# Designing a minibinder against a Treponema flavin reductase like protein

An exposed stretch of β-strand poses a double chemical problem: its backbone needs hydrogen-bond partners once water is displaced, while its nonpolar side chains need a close-fitting cover. The site on this target, a flavin reductase like domain-containing protein from Treponema, combined such a strand with nearby aromatic and charged residues.

Target sequence: MLETEDFKPVDLKKAYAMIKSPAVVATKGEKFYNLTPYGWIMPLDYDPVTKVIFSSDPDHQAVANIKRTGEFAVAIPLDPALPFIEQTGSVSNADVDKFDLFKIDAEKASVVDVMLPKDKISGWIEFKFIRSVTEGSVELIMGQAVAAYSR

Starting minibinder, 79 residues: GKIYQALVLIKNDEDEDDYKIFWVEFRTLKEAAKKVDKILKKHGLKDPKLDDKNVTLGGRYIPLLFKKGKYMISINIQM

This is the structural model for those sequences.
């Protein structure tokens, strides 16, 4: 169970307000946990709980991971210019452990099975996958919040 | 940089499968607000009166979210 004294639970109806661009989507790969940054991310709903939607290249490993595991988290960087954002976005190879390569400290999420860069974020929201929709050249991924934390 | 994009989602709260999604190109926030307003009107929504204050608050790395009747509207503007 992942816990830090700096982060506190956030009401799932209010979690949508945390969603900012860029955000970093945490998923579990077949070999390694993964972080992928996204800019086209926004609230889908807030009542009875926060839902999210984000636009992805359908070939990103995050999409395959979410479809396989049914879960993901959205982490909100402390600063949009932090190096790990561009670093994790520059590698698409599922055989690479991005946490090791970029020296990112990995800490467990609360409910869903993903790893978070907690020292680099103001908070995160954990989601169960609802569905995805192909729209032209992109895949739209939708999730329903199951836990949220911020500091 | 001189052409920006907004992603507009219109969700029917009474039918979870009823989504409409639009990509809108614009050069100014005023143009973005005008184009989004036109899209909302075409879909039978009452004039939501998007203005520079609401778009600015949501559009700079913070998505806009609001409701009109049974519809939820979410807008991500990246400049």
């Amino acid at each position: 169970m992942l816990e830090t004294e700096d982060f506190k639970p956030v009401d799932l109806k209010k979690a949508y307000a945390m969603i900012k661009s860029p955000a970093v989507v945490a998923t579990k790969g077949e070999k390694f946990y993964n972080l992928t940054p996204y800019g086209w991310i926004m609230p889908l709903d807030y009542d009875p709980v926060t839902k999210v939607i984000f636009s992805s290249d359908p070939d990103h490993q995050a999409v395959a991971n979410i479809k396989r595991t049914g879960e993901f988290a959205v982490a909100i960087p402390l600063d949009p210019a932090l190096p790990f954002i561009e670093q994790t976005g520059s590698v698409s190879n599922a055989d690479v452990d991005k946490f090791d390569l970029f020296k990112i400290d990995a800490e467990k999420a609360s409910v869903v099975d993903v790893m978070l860069p907690k020292d680099k974020i103001s908070g995160w929201i954990e989601f169960k996958f609802i569905r995805s929709v192909t729209e032209g050249s992109v895949e739209l991924i939708m999730g329903q919040a199951v836990a949220a934390y911020s500091r | 940089g001189k052409i920006y994009q907004a992603l507009v989602l219109i969700k029917n709260d009474e039918d979870e499968d009823d989504y409409k999604i639009f990509w809108v190109e614009f050069r100014t926030l005023k143009e973005a607000a005008k184009k989004v307003d036109k899209i909302l009107k075409k879909h039978g929504l009452k004039d939501p009166k998007l203005d520079d204050k609401n778009v600015t608050l949501g559009g700079r790395y913070i998505p806009l979210l609001f409701k009109k009747g049974k519809y939820m509207i979410s807008i991500n503007i990246q400049m």

All structures and binding outcomes here are computed predictions, with no experimental measurements behind them.

In the starting model, the binder's sheet lay across target residues G39 to D45. Each candidate was made from, and compared with, the best design up to that point, called the parent sequence. Edits always refer to binder residues.

1. Q78→S gave a poorer predicted binder. On binder strand 5, the glutamine had hydrogen-bonded to the backbone of target G39 and rested against target W40. Serine was probably too short to do the same, although the candidate could not be placed reliably enough to check.

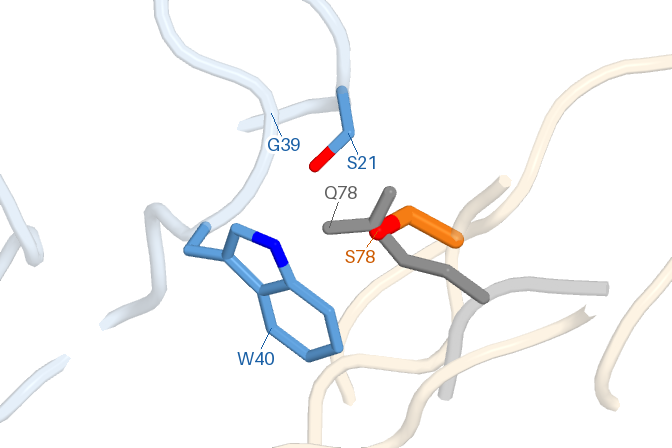
Q78→S is shown with target S21, G39 and W40, with the old side chain gray, the new one orange and target residues blue. Here and below, any dashes link polar atoms that lie close in one sampled model; a bond that most other predictions lack is treated as absent in the text.

2. With P63→N, on strand 4, predicted affinity was lower. The proline ring had sat against target M42 and P43, and a polar amide may have been a poor substitute for that nonpolar contact in this parent sequence. The asparagine's position remained uncertain.

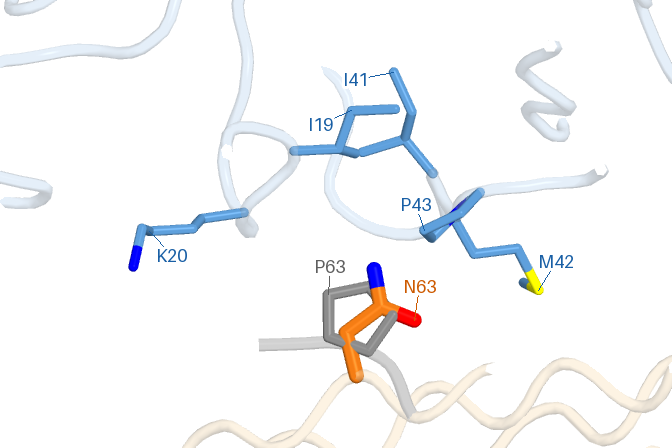
P63→N is shown with target I19, K20, I41, M42 and P43.

3. L7→Y was inferior by the score. The leucine, on strand 1, had nestled against target W40 and M42. No dependable model of the new complex emerged, but tyrosine's larger, rigid ring plausibly crowded this patch.

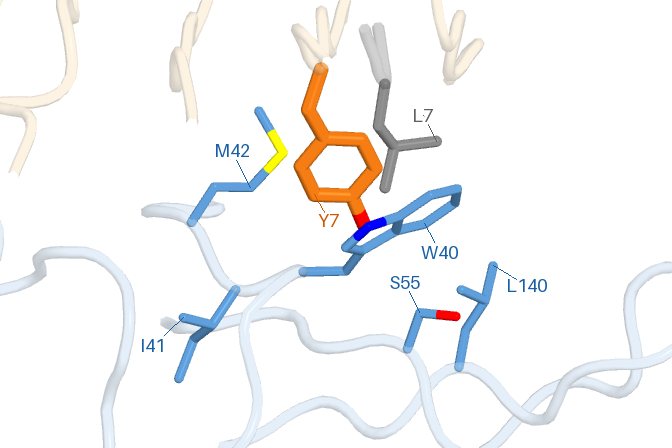
L7→Y appears beside target W40, I41, M42, S55 and L140.

4. The S74→A candidate was predicted to bind far more weakly. The serine, on strand 5, had donated a hydrogen bond to the backbone of target P43. Alanine lacks the hydroxyl, so losing that bond was a likely cause, though the binding arrangement was unresolved.

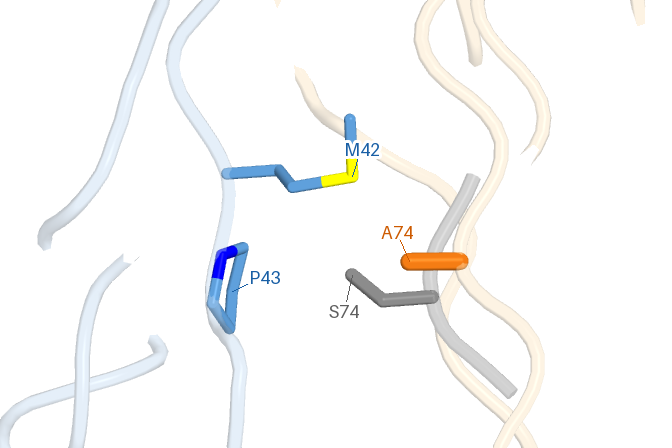
S74→A is drawn with target M42 and P43.

5. M72→K, on the same strand, made a poorer predicted binder. Methionine had leaned on target L44. Lysine is also long and flexible, but its charged tip prefers water, which may have disfavored this contact; the model was too uncertain to say.

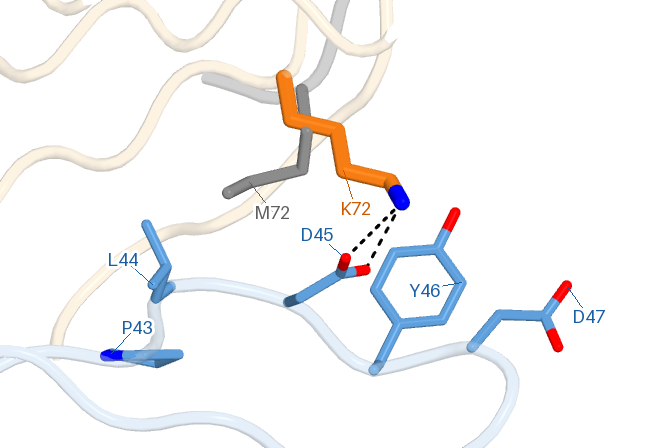
M72→K is shown alongside target P43 through D47.

6. Predicted affinity was far lower after M72→P, and there was again no trustworthy placement. Proline offers less reach toward target L44, removes a backbone NH and restricts backbone angles. Distortion of the binder's own strand could explain why it cost more than lysine.

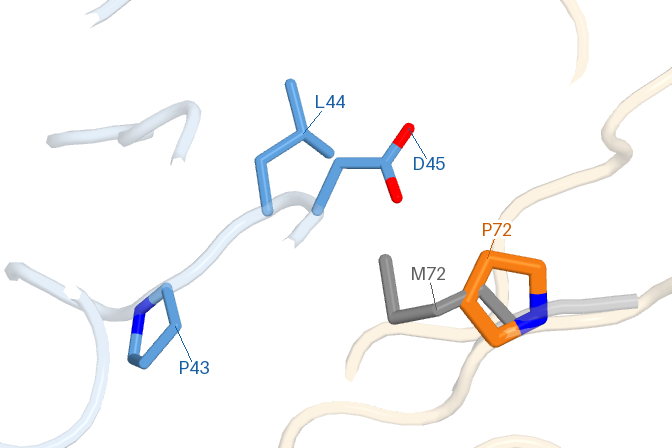
M72→P appears with target P43, L44 and D45.

7. Y19→L produced a far better predicted binder, which replaced the start as the parent sequence. On strand 2, tyrosine had lain against target M142, whereas leucine only grazed target L44, I53 and M142. Binder L9 shifted from target L44 to M42 and binder I21 reached target E135, although binder N76 lost its hydrogen bond to target G39. Leucine's own light contacts hardly explained so large a gain. Removing the bulky ring may have let the sheet settle more comfortably.

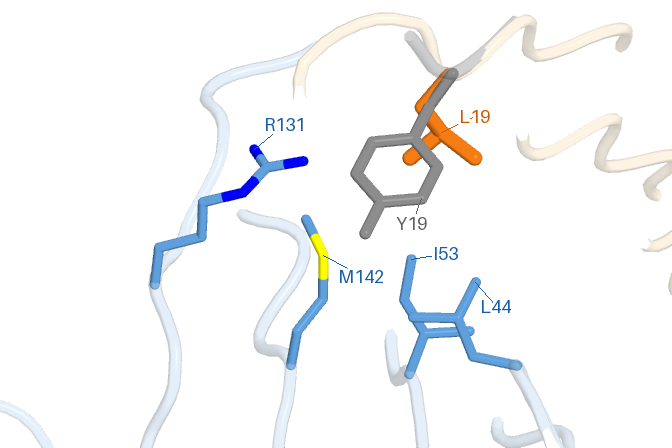
Y19→L is shown among target L44, I53, R131 and M142.

8. S74→A, applied to this new parent sequence, was inferior by the score. This time the alanine could be located: it merely brushed target M42 and P43, and the hydrogen bond to the P43 backbone was gone. An added contact between binder L65 and target L44 did not compensate, again suggesting that the hydroxyl mattered.

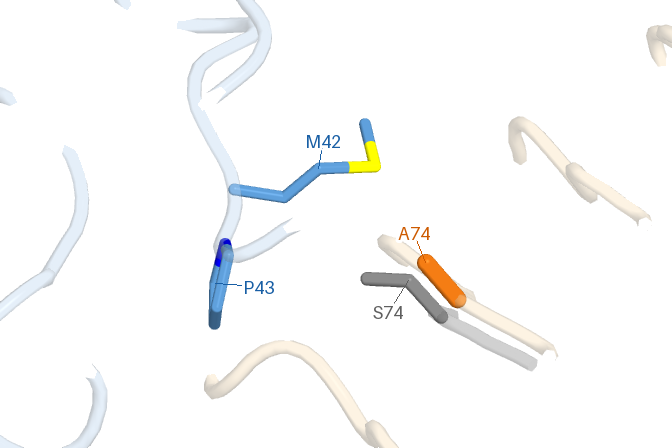
S74→A is shown next to target M42 and P43.

9. The candidate carrying W23→Y was predicted to bind much more weakly. The tryptophan on strand 2 had met target W40, while tyrosine kept no consistent contact with the target. Binder N76 also lost touch with target W40, and binder I21 with target E135, despite gains elsewhere. The broad indole probably supplied a surface that the smaller ring could not match.

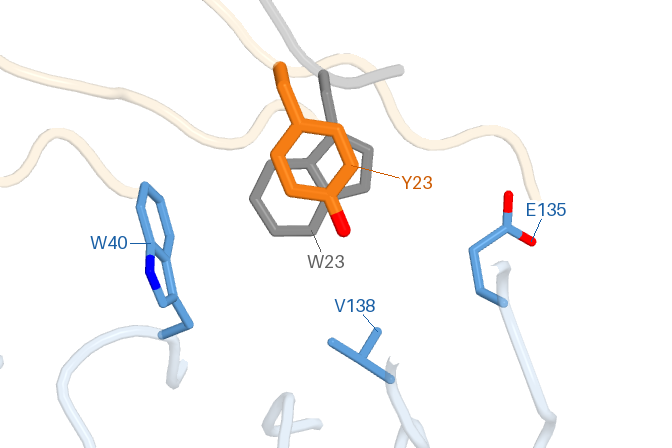
W23→Y is drawn with target W40, E135 and V138.

10. L9→V/D13→Q was superior by the score, and both edits were carried forward. On strand 1, valine retained leucine's contacts with target M42 and I53. In the following loop, glutamine replaced an aspartate that had sat near the similarly negative target D45, and hydrogen-bonded to it. Binder K67 also gained a salt bridge to target D47, and binder L65 met target L44. Turning repulsion into a hydrogen bond is an attractive explanation, but neither edit was tested alone, so the credit could not be assigned.

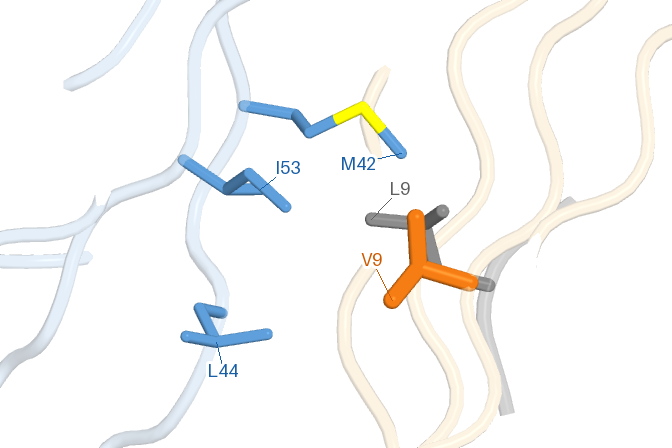
L9→V is shown with target M42, L44 and I53.

11. After I21→Q, predicted affinity was lower. Both side chains reached from strand 2 to target E135 and L140, but a polar amide presumably suited that leucine less well than isoleucine's hydrocarbon did. The salt bridge from binder K67 to target D47 also disappeared, so the cost may not have been wholly local.

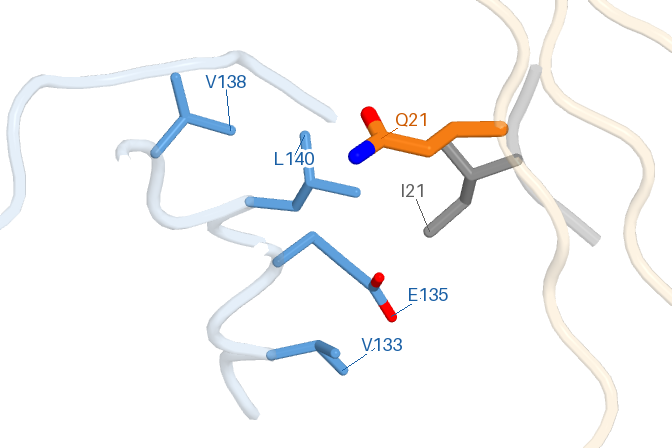
I21→Q appears beside target V133, E135, V138 and L140.

12. L7→I yielded a poorer predicted binder. Isoleucine still touched target W40 and M42, but binder V9 lost target M42 and I53, and binder I21 lost target E135. Moving the side-chain branch closer to the backbone may have disturbed how the neighbors were seated. Together with the tyrosine result, this suggested a preference for leucine's particular shape.

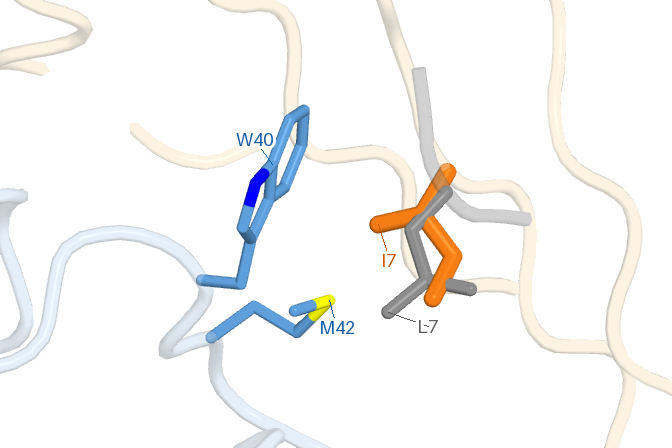
L7→I is drawn beside target W40 and M42.

13. L19→D was far inferior by the score. Aspartate exchanged leucine's contact with target M142 for a salt bridge to target R131. Meanwhile, the backbone hydrogen bond between binder E16 and target R131 was lost, and binder V9 moved from target I53 to L44. The new ion pair probably could not repay the cost of stripping water from a carboxylate in largely nonpolar surroundings.

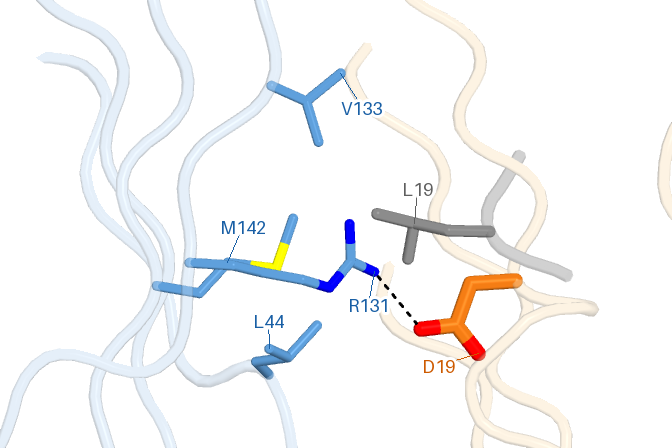
L19→D is shown among target L44, R131, V133 and M142.

14. With D51→I, the candidate was predicted to bind more tightly and became the parent sequence. The aspartate on strand 3 had made no lasting target contact, whereas isoleucine lay against target Y16 and Y46, whose aromatic rings suit a hydrocarbon partner. Binder D52 also reached target Y16, and binder N54 hydrogen-bonded to the backbone of target A17 and I19. Engaging this strand apparently outweighed contacts lost by binder V9 and L65.

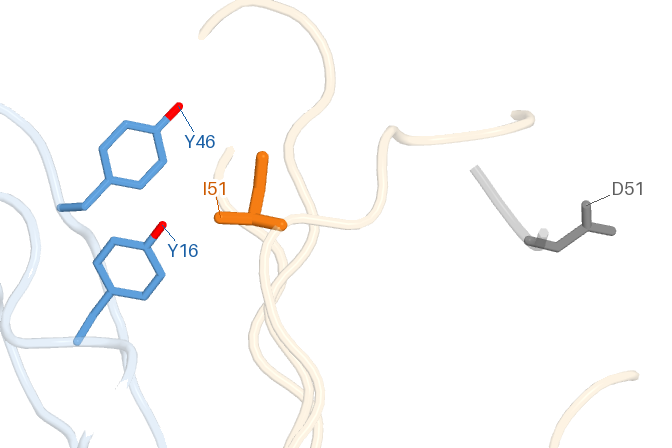
D51→I is shown with target Y16 and Y46, with the old binder overlaid on the new pose.

15. N54→K left predicted affinity about unchanged, and the parent sequence kept its asparagine. Lysine preserved this strand 3 position's hydrogen bond to the backbone of target A17 and its contact with target K20, but not the bond to target I19. Binder T56 and L57 lost contacts, while binder Y61 traded target P22 for W40. These shifts either balanced out or mattered little.

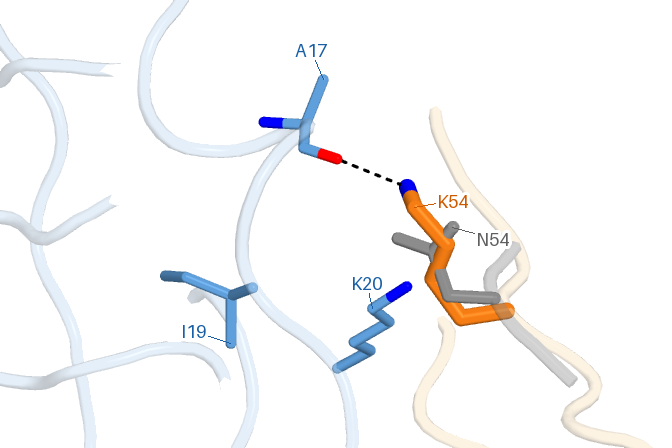
N54→K appears with target A17, I19 and K20.

16. S74→R made a far poorer predicted binder. Serine had touched target M42 while bonding to the backbone of target P43. Arginine instead formed a salt bridge with target D45, and the binder sat differently on the target. The long side chain probably could not fit the original arrangement.

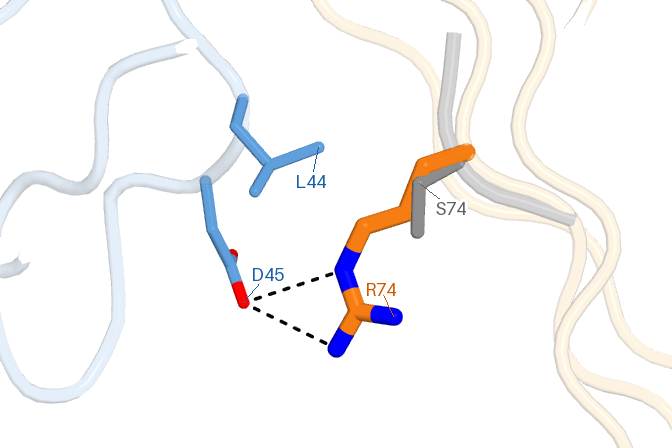
S74→R is shown with target L44 and D45, with the old binder overlaid on the new pose.

17. For S74→M, predicted affinity was far lower. Methionine made nonpolar contact with target M42 and L44 but could not replace the hydrogen bond to target P43, and binder L57 and L65 lost contacts. Alanine, arginine and methionine had now all fallen short, suggesting that this position needed a small side chain able to donate a hydrogen bond.

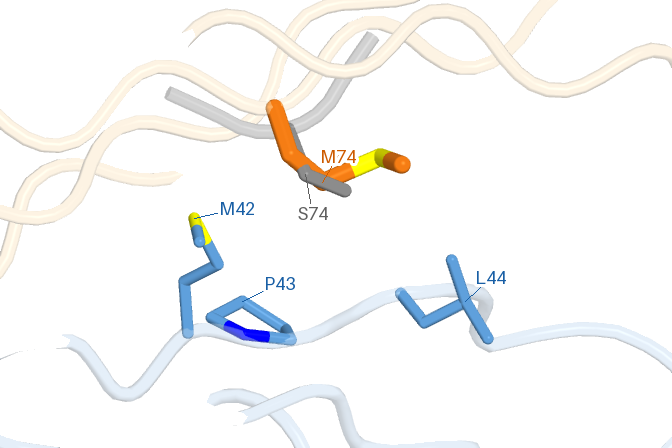
S74→M is drawn with target M42, P43 and L44.

18. P63→N, applied to the current parent sequence, gave a better predicted binder and was kept. Proline had rested against target S21 and M42; asparagine hydrogen-bonded to that serine. Binder V9, K11 and W23 gained contacts with target M42, D45 and S55, respectively, while the losses included binder N54's bond to target A17. The same edit had been unfavorable in candidate 2. The intervening edits may have positioned the sheet so that the amide could find a partner, though which of them mattered was not isolated.

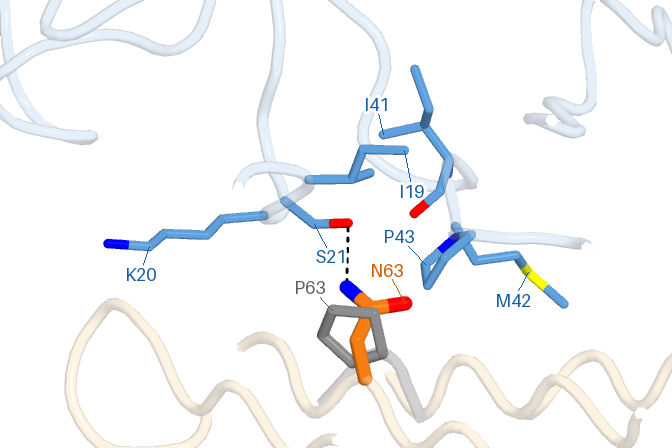
P63→N is shown with target I19, K20, S21, I41, M42 and P43.

The best design overall was candidate 18, carrying L9→V/D13→Q/Y19→L/D51→I/P63→N. It was a far better predicted binder than the start, and its interface was modelled with confidence.

Final sequence: GKIYQALVVIKNQEDEDDLKIFWVEFRTLKEAAKKVDKILKKHGLKDPKLIDKNVTLGGRYINLLFKKGKYMISINIQM

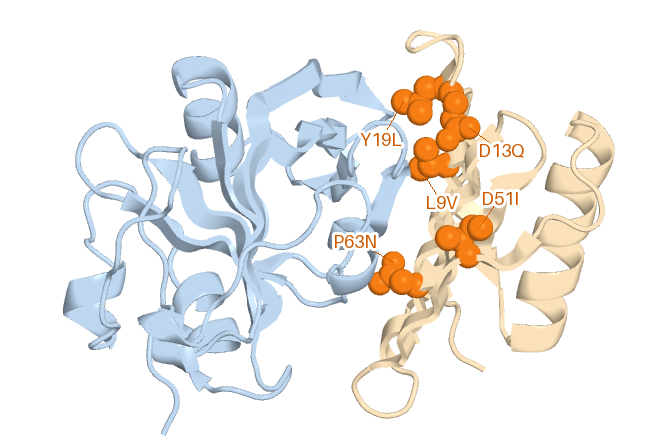
The final complex is shown with the target pale blue, the binder pale orange and side chains that differ from the start as orange spheres.

Along the target's central strand, the predictions favored polar side chains of the right length to meet its backbone. Binder S74, bonding to target P43, was the clearest case, and binder Q78 was preferred to serine beside target G39. Binder N76 also bonded to the backbone of target G39 and I41 but was never varied. Binder N63 added a bond to target S21, although it was favored only with the other edits present.

Around these bonds, the predictions favored well-fitted nonpolar side chains on the binder: L7 against target W40 and M42, a broad W23 beside target W40, a compact L19 at target M142, I21 by target L140, and I51 against target Y16 and Y46. Methionine was preferred at binder position 72. Binder V9 and a neutral Q13 near target D45 were supported only as a pair.

The predictions argued against tyrosine at binder positions 7, 19 and 23, a polar amide at 21, proline or lysine at 72, and every tested replacement of binder S74. They also disfavored buying a salt bridge at binder position 19 or 74 at the expense of nonpolar fit or a hydrogen bond to the target's backbone.